Reshaping a minibinder against a DUF6876 protein

The surface this binder covers is a patch of beta strands bordered by loops, with aromatic side chains, exposed backbone and several acidic groups. It belongs to a DUF6876 domain-containing protein from Chroococcidiopsis.

The target sequence: MNDCQTTELTRELLAQFRGTTLFYPHPSQHFLCTEGVCYLVEKSSAQWLLDAIASYQPFLRKDPYLRHCQHWQLTVDIDRSAKLMCAKGFINAAVVEKIERTDFPLSELELYLVDGILQLSTEYCCT

The starting minibinder, 63 residues long: VEEEIERIIRRLPGMSVSRAEARLRALERRLREAGYSPEEENRLVFKYYRRARRAIEALRRSQ

Backbone model:
């Protein structure tokens, strides 16, 4: 009974991560992850999300606008389908990947990949 | 230049979706023409990106 409550991911639990000096490499070696990203992956079984983001890095590195700064967004609809997007500019996307089904626990997640460090929105953006 | 970006983003909620998108495309062109390096341009856009995208998404839901 108690295990579900202690392992459930919430936006409040993610918000406690405000930045870190410890970084952990993704197996692909395309980027490092903050403690907050590692917590997210562990609690939501979201290694697939990091793997997907990593898979696009060889392509995205060719674009000078995306080489150093990327905003990634995952949205999950009521029917459990999802969309993974990497923004380009104000209104366009460099990546749009449709996901048929996911058990990801939040309806929306934003990640920032900045200067090779993947981090939660609360760890990157103080504004 | 940031004052201009701020003014445009503040006005997005009162537009049609197609007008809002056109304003943002024009802003992107003007930033490109201003001579920023790609990294500088992207960091500038990145600072305001979340607000702009949220405004567009809200317009799409309402229209």
């Amino acid at each position: 009974m108690n295990d579900c409550q202690t392992t459930e991911l919430t936006r409040e639990l993610l918000a406690q991560f405000r930045g870190t000096t410890l970084f952990y490499p993704h197996p692909s070696q395309h980027f490092l992850c903050t403690e907050g990203v590692c917590y997210l992956v562990e609690k939501s079984s979201a290694q697939w999300l990091l793997d997907a983001i990593a898979s696009y890095q060889p392509f995205l590195r060719k674009d000078p606008y995306l080489r150093h700064c990327q905003h990634w967004q995952l949205t999950v609809d009521i029917d459990r389908s999802a969309k993974l997007m990497c923004a380009k500019g104000f209104i366009n996307a460099a990546v749009v990947e449709k996901i048929e089904r996911t058990d990801f626990p939040l309806s929306e997640l934003e990640l920032y990949l900045v200067d090779g460090i993947l981090q939660l929105s609360t760890e990157y953006c103080c504004t | 230049v940031e004052e201009e970006i701020e003014r445009i983003i503040r006005r997005l909620p009162g537009m049609s979706v197609s007008r809002a998108e056109a304003r943002l495309r024009a802003l992107e062109r003007r930033l490109r023409e201003a001579g920023y390096s790609p990294e500088e341009e992207n960091r500038l856009v990145f600072k305001y990106y979340r607000r702009a995208r949220r405004a567009i998404e809200a317009l799409r839901r309402s229209q």

The binder's second helix lies against the target loop carrying F90 and I91, while its third runs from target Y65 across the strands. Every verdict on binding here comes from a prediction, and the structures too are computed, not measured. Each mutant is made from the baseline, the best design so far, and compared with it.

Q: Is E40→Q predicted to give a stronger binder, a weaker binder, or no change?

A: A stronger binder, and it becomes the baseline. Binder position 40, in the third helix, has no steady contact with the target as either glutamate or glutamine. The replacement removes a negative charge, and elsewhere binder E28 loses touch with target G89, but the contacts do not explain the gain.

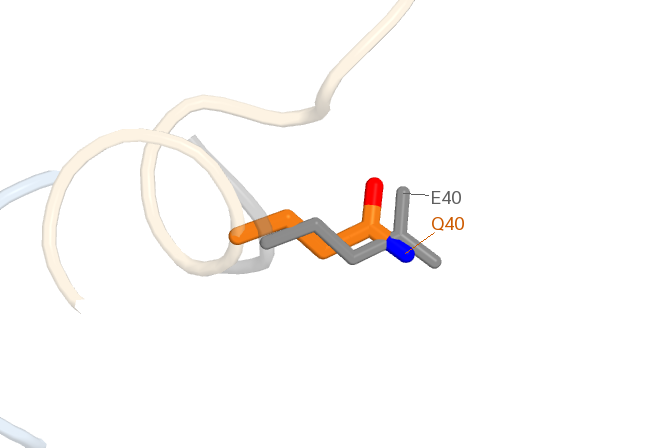
E40→Q, with the old side chain gray and the new one orange; target residues, blue in the close-ups, are too distant to appear here. Throughout, dashed lines are the polar contacts of just the one model drawn; the description keeps to bonds found in a majority of the models.

Q: For predicted binding, is R25→I + P38→V + R53→L a gain, a loss, or neutral?

A: A large loss. In the baseline, binder R25 rests against target I91, and binder P38 against target P64 and Y65. Binder R53 touches target I91 and hydrogen-bonds to the backbone of F90 and N92. The mutant cannot be placed reliably on the target. A leucine side chain cannot make those bonds, which may matter, but any of the replacements could be responsible.

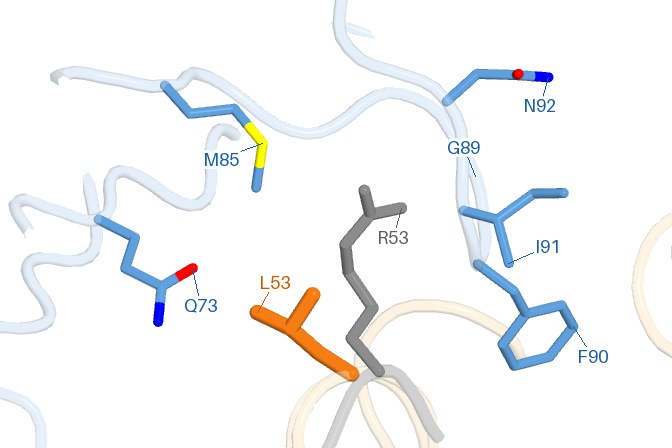
R53→L, with target Q73, M85, G89, F90, I91 and N92.

Q: After R23→I + F46→M + R50→Y, is the binder expected to attach better than before?

A: Yes, and all three replacements are carried forward. Binder position 23, in the second helix, has no steady contact before or after. In the third helix, M46 keeps the phenylalanine's contacts with target C69, Q70 and Y112 but gives up H71, V114 and Y124. Binder Y50 lies against target E110 without the arginine's salt bridge. This mutant alone cannot tell us which replacement helps.

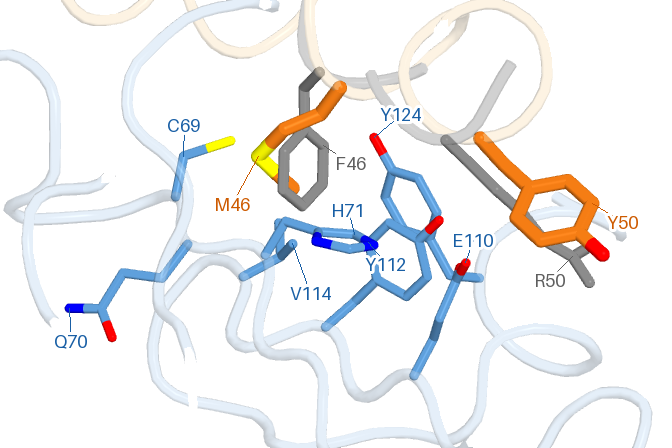
F46→M + R50→Y, with target C69, Q70, H71, E110, Y112, V114 and Y124.

Q: Where does M46→F stand against the baseline in predicted binding?

A: Far behind. The restored ring keeps the methionine's partners and adds target H71 and Y124, while target G89 gains contact with binder Y49 and loses it with binder E28. So touching more of the target need not help. With I23 and Y50 in the binder, methionine is clearly preferred, perhaps because its flexible chain settles onto the strands more easily than a rigid ring.

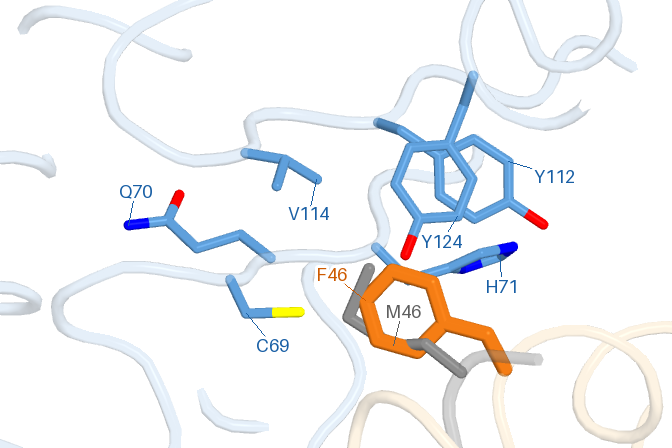
M46→F, with target C69, Q70, H71, Y112, V114 and Y124.

Q: Into which bin does the prediction put L27→M + Y49→E + A52→R: stronger, weaker, or unchanged?

A: Much weaker. Binder M27 and R52 still meet target F90, and the arginine adds a hydrogen bond to its backbone. Binder Y49 touches target H71, A87 and F90, whereas glutamate keeps only H71. Binder Y50 also leaves target E110, and binder R54 loses a salt bridge to target E108. The third helix may be disturbed, though no single replacement can be blamed.

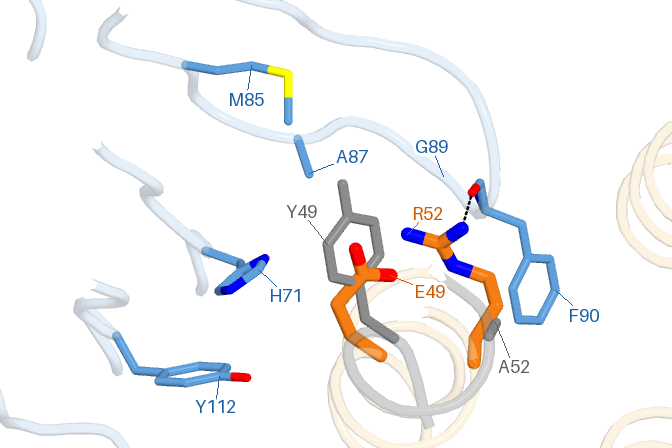
Y49→E + A52→R, with target H71, M85, A87, G89, F90 and Y112.

Q: Would you label E41→K a gain, a loss, or neutral in modelled binding?

A: A large loss. Binder E41, early in the third helix, lies against target Y65, and with lysine no dependable bound arrangement emerges. Reversing the charge might upset the local electrostatics of an arginine-rich binder, but we have no new contacts to check that against.

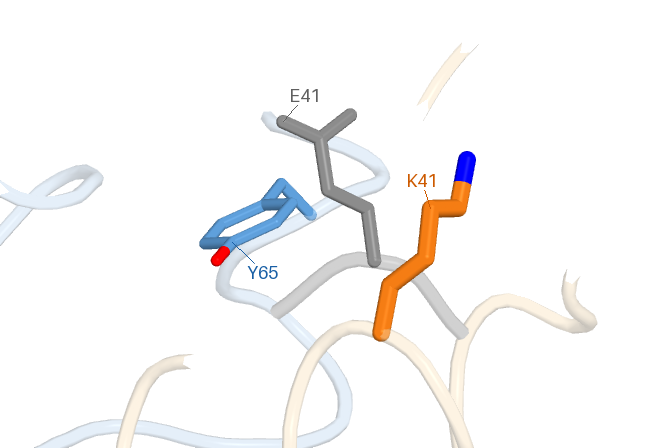
E41→K, with target Y65.

Q: Should we expect the binder to hold on better after V45→A?

A: No, it is predicted to hold less well. Both side chains reach from the third helix to target G89 and F90. Around that ring, binder I5 and L31 come into contact and A52 drops away. Binder E28 leaves target G89, and binder E41 gains a hydrogen bond to target Y65. These adjustments apparently fail to make up for valine's nonpolar bulk.

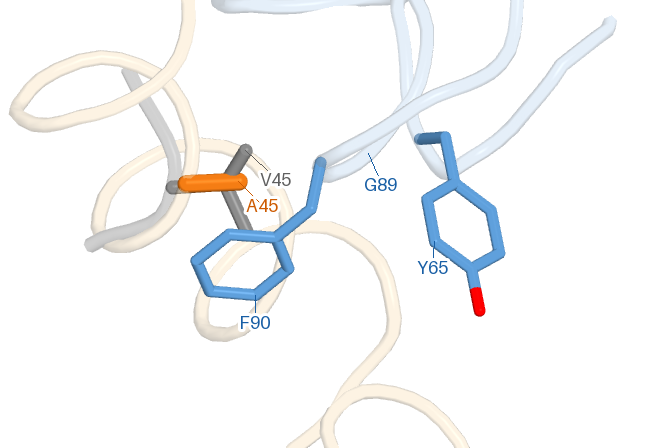
V45→A, with target Y65, G89 and F90.

Q: Does computed binding put E28→A ahead of the baseline, behind it, or level?

A: Behind it. From the second helix, binder E28 lies along target G89 and F90 and hydrogen-bonds to the F90 backbone. Alanine makes no steady contact, although binder M46 picks up target Y124. The likely cost is a side chain long and polar enough to fasten the loop's backbone.

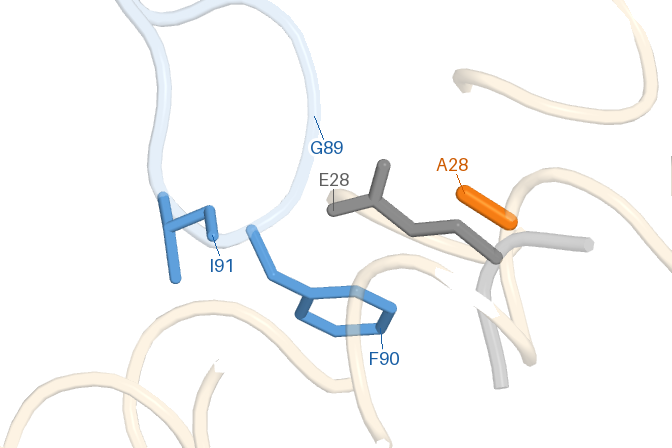
E28→A, with target G89, F90 and I91.

Q: How would you sort Y49→D: predicted stronger, weaker, or no change?

A: Much stronger, and it becomes the baseline. Tyrosine at this third-helix position leans on target H71, A87 and F90. Aspartate gives up A87, keeps the others and forms a hydrogen bond to H71. Binder L31, N42 and M46 also gain contact with target F90, C69 and Y124, respectively. A short carboxylate is a good partner for histidine, and removing the bulky ring may let the helices sit closer to the target.

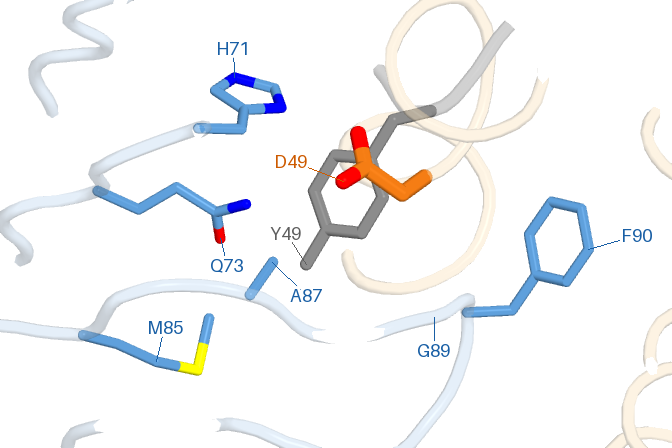
Y49→D, with target H71, Q73, M85, A87, G89 and F90.

Q: Gain, loss, or neutral: what is the prediction for L24→E?

A: A large loss. Binder L24, in the second helix, covers target F90 and I91. Glutamate instead meets target G89 and F90 and bonds to the F90 backbone. Meanwhile binder E28 loses both its bond and its packing there, and binder R25 leaves target I91. The new charge seems to displace an existing backbone partner while sacrificing nonpolar cover.

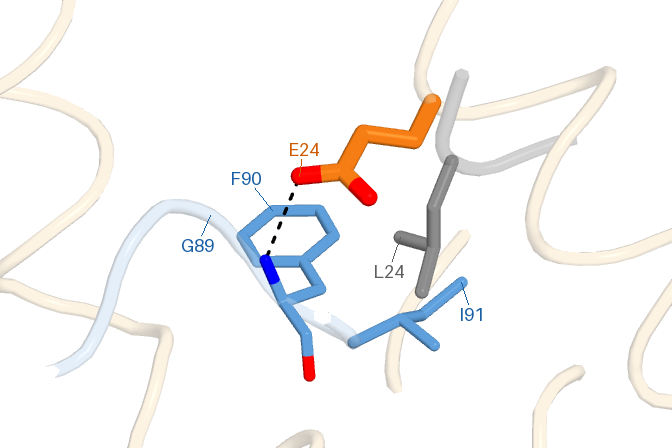
L24→E, with the old binder laid onto the new pose beside target G89, F90 and I91.

Q: With D49→N, does the modelled binder attach better than before?

A: No, it attaches less well. Asparagine still hydrogen-bonds to target H71 but no longer nestles against that ring or F90. Binder L31 loses target F90, binder Y50 loses target Q73, and binder R53 shifts a backbone bond from target I91 to F90. Since the two side chains are close in size, aspartate's charge probably contributes.

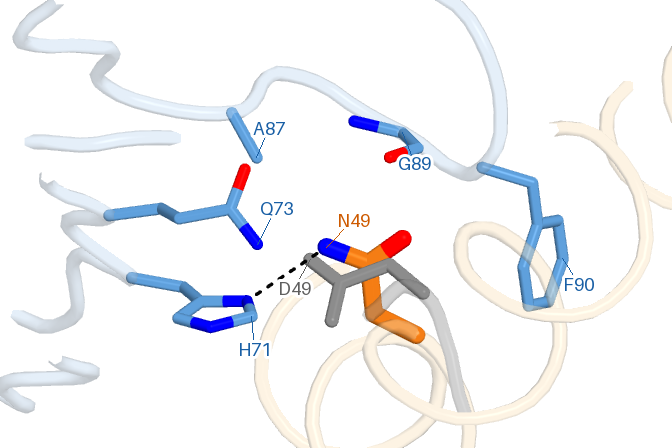
D49→N, with target H71, Q73, A87, G89 and F90.

Q: Where does the prediction place Y48→A relative to the baseline?

A: About level, so the baseline stays. Tyrosine and alanine at this third-helix position both only graze target F90. Binder E21 gains contact with target I91, and binder R43 loses it with target C69. The tyrosine ring appears to add little to the interface.

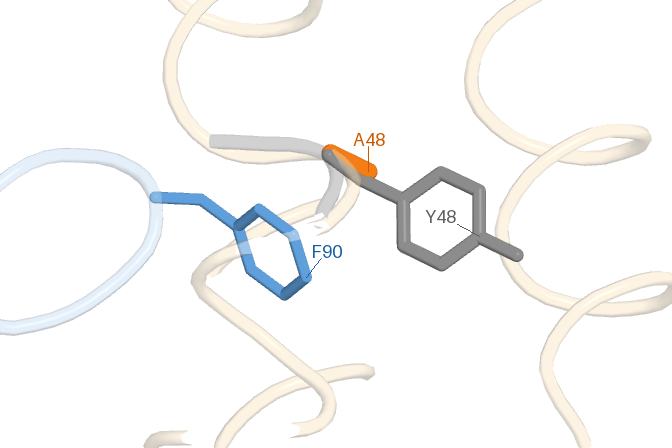
Y48→A, with target F90.

Q: Is E39→D + A52→I + R54→N computed to bind more strongly, more weakly, or the same?

A: More weakly. Binder E39 rests on target H68, near the like charge of D115, while the shorter aspartate only brushes the target. Binder I52 keeps alanine's contact with target F90, and binder N54 gives up the salt bridge to target E108. Binder D49 also loses target F90, and binder R53 its bond to the target I91 backbone. These losses may outweigh any relief from repulsion, but we cannot separate the replacements.

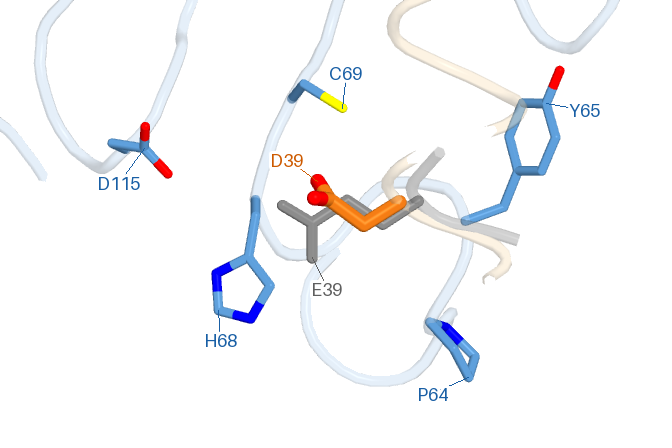
E39→D, with target P64, Y65, H68, C69 and D115.

Q: Which label fits the predicted binding of M46→K: gain, loss, or neutral?

A: Loss, and a large one. Binder M46 now spans target C69, Q70, H71, Y112 and Y124. Lysine retains only C69 and Y124, hydrogen-bonding to the latter. Binder N42 and R43 lose their packing against target C69, and R43 its salt bridge to target D115. One new bond probably cannot pay for putting a charge in this largely uncharged patch.

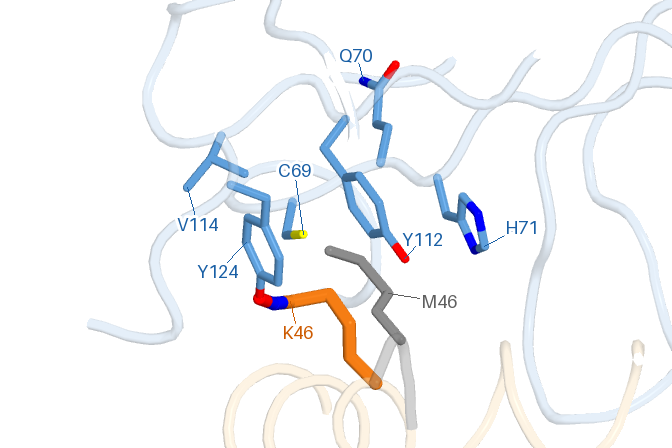
M46→K, with target C69, Q70, H71, Y112, V114 and Y124.

Q: Is attachment predicted to improve after L24→F + M46→V + R53→E?

A: No, it is far poorer. Binder F24 keeps leucine's partners, but binder V46 reaches only target C69 and H71. Binder R53 lies against target M85 and I91 and bonds to the backbone of G89, I91 and N92, whereas glutamate merely skims the surface. Binder L31 and D49 also lose target F90. Shorter reach and lost bonds are plausible causes, though neither is isolated.

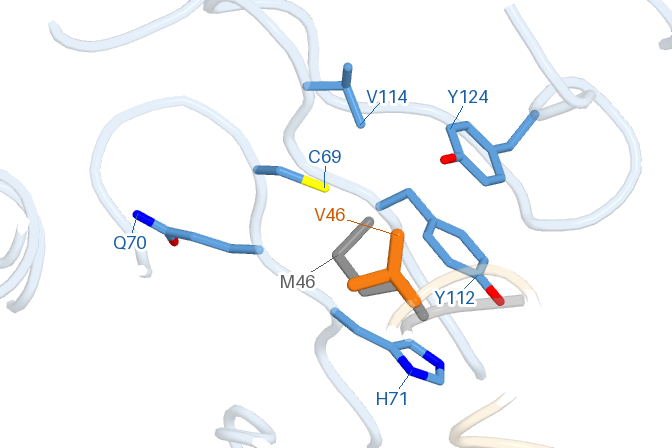
M46→V, with target C69, Q70, H71, Y112, V114 and Y124.

Q: In modelled binding, is R53→Y ahead of the baseline, behind it, or level?

A: Roughly level, and arginine stays. Tyrosine keeps target M85 but loses I91 and the bonds to the loop backbone, and binder D49 slips off target F90. The contacts do not explain why this costs so little. Perhaps a broad ring against methionine compensates, or those bonds matter less than they appear to.

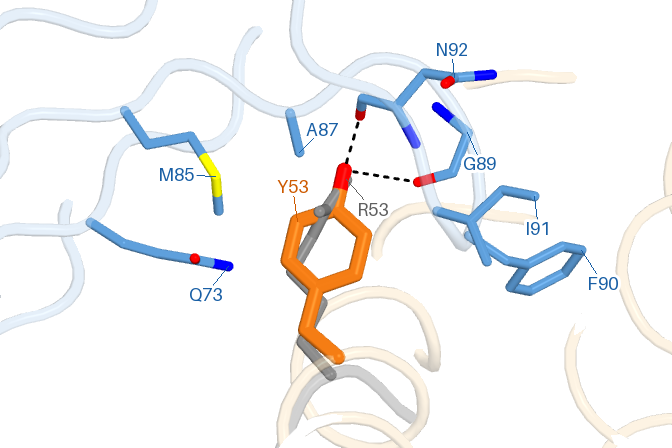
R53→Y, with target Q73, M85, A87, G89, F90, I91 and N92.

Q: Does L31→I belong with the predicted stronger binders, the weaker ones, or the unchanged?

A: The essentially unchanged, so leucine stays. Both side chains reach from the second helix to target F90. They share size and nonpolar character, and this position seems to tolerate the different branching.

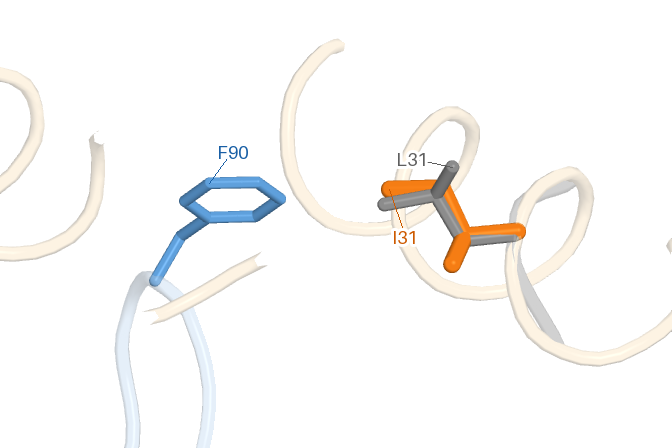
L31→I, with target F90.

The best design overall carries R23→I + E40→Q + F46→M + Y49→D + R50→Y. It is predicted to bind far better than the starting design, with a confidently modelled interface.

Its sequence: VEEEIERIIRRLPGMSVSRAEAILRALERRLREAGYSPEQENRLVMKYDYRARRAIEALRRSQ

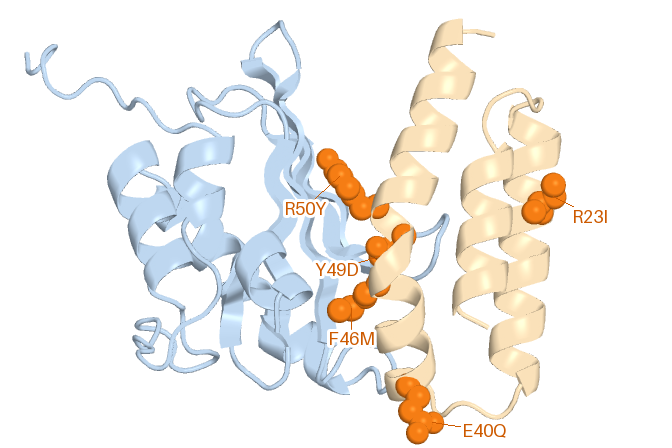
The whole final complex, with the target pale blue, the binder pale orange and the side chains that differ from the start as orange spheres.

What, then, does this target want? The predictions favor nonpolar cover around target F90 and I91, supplied by binder I5, L24, L27, L31, V45 and A52, with binder E28 reaching the loop backbone. Over the strands they favor a flexible methionine at binder position 46 and a short, charged aspartate at 49 to partner target H71. Aspartate does better there than either tyrosine or asparagine.

At the edges, the favored design keeps binder P38, E41 and N42 against target Y65, and pairs binder R43 and R54 with target D115 and E108. Of these binder residues, only E41 is tested alone. Binder position 53 accepts arginine or tyrosine against target M85, position 31 accepts leucine or isoleucine, and position 48 can do without its ring. Binder Q40 helps for no visible reason, while the separate worth of I23 and Y50 is unknown.

The predictions argue against putting glutamate at binder position 24, lysine at 41 or 46, or phenylalanine at 46, and against trimming E28 or V45 to alanine. Throughout, a new hydrogen bond or contact has to be weighed against what the neighboring residues lose.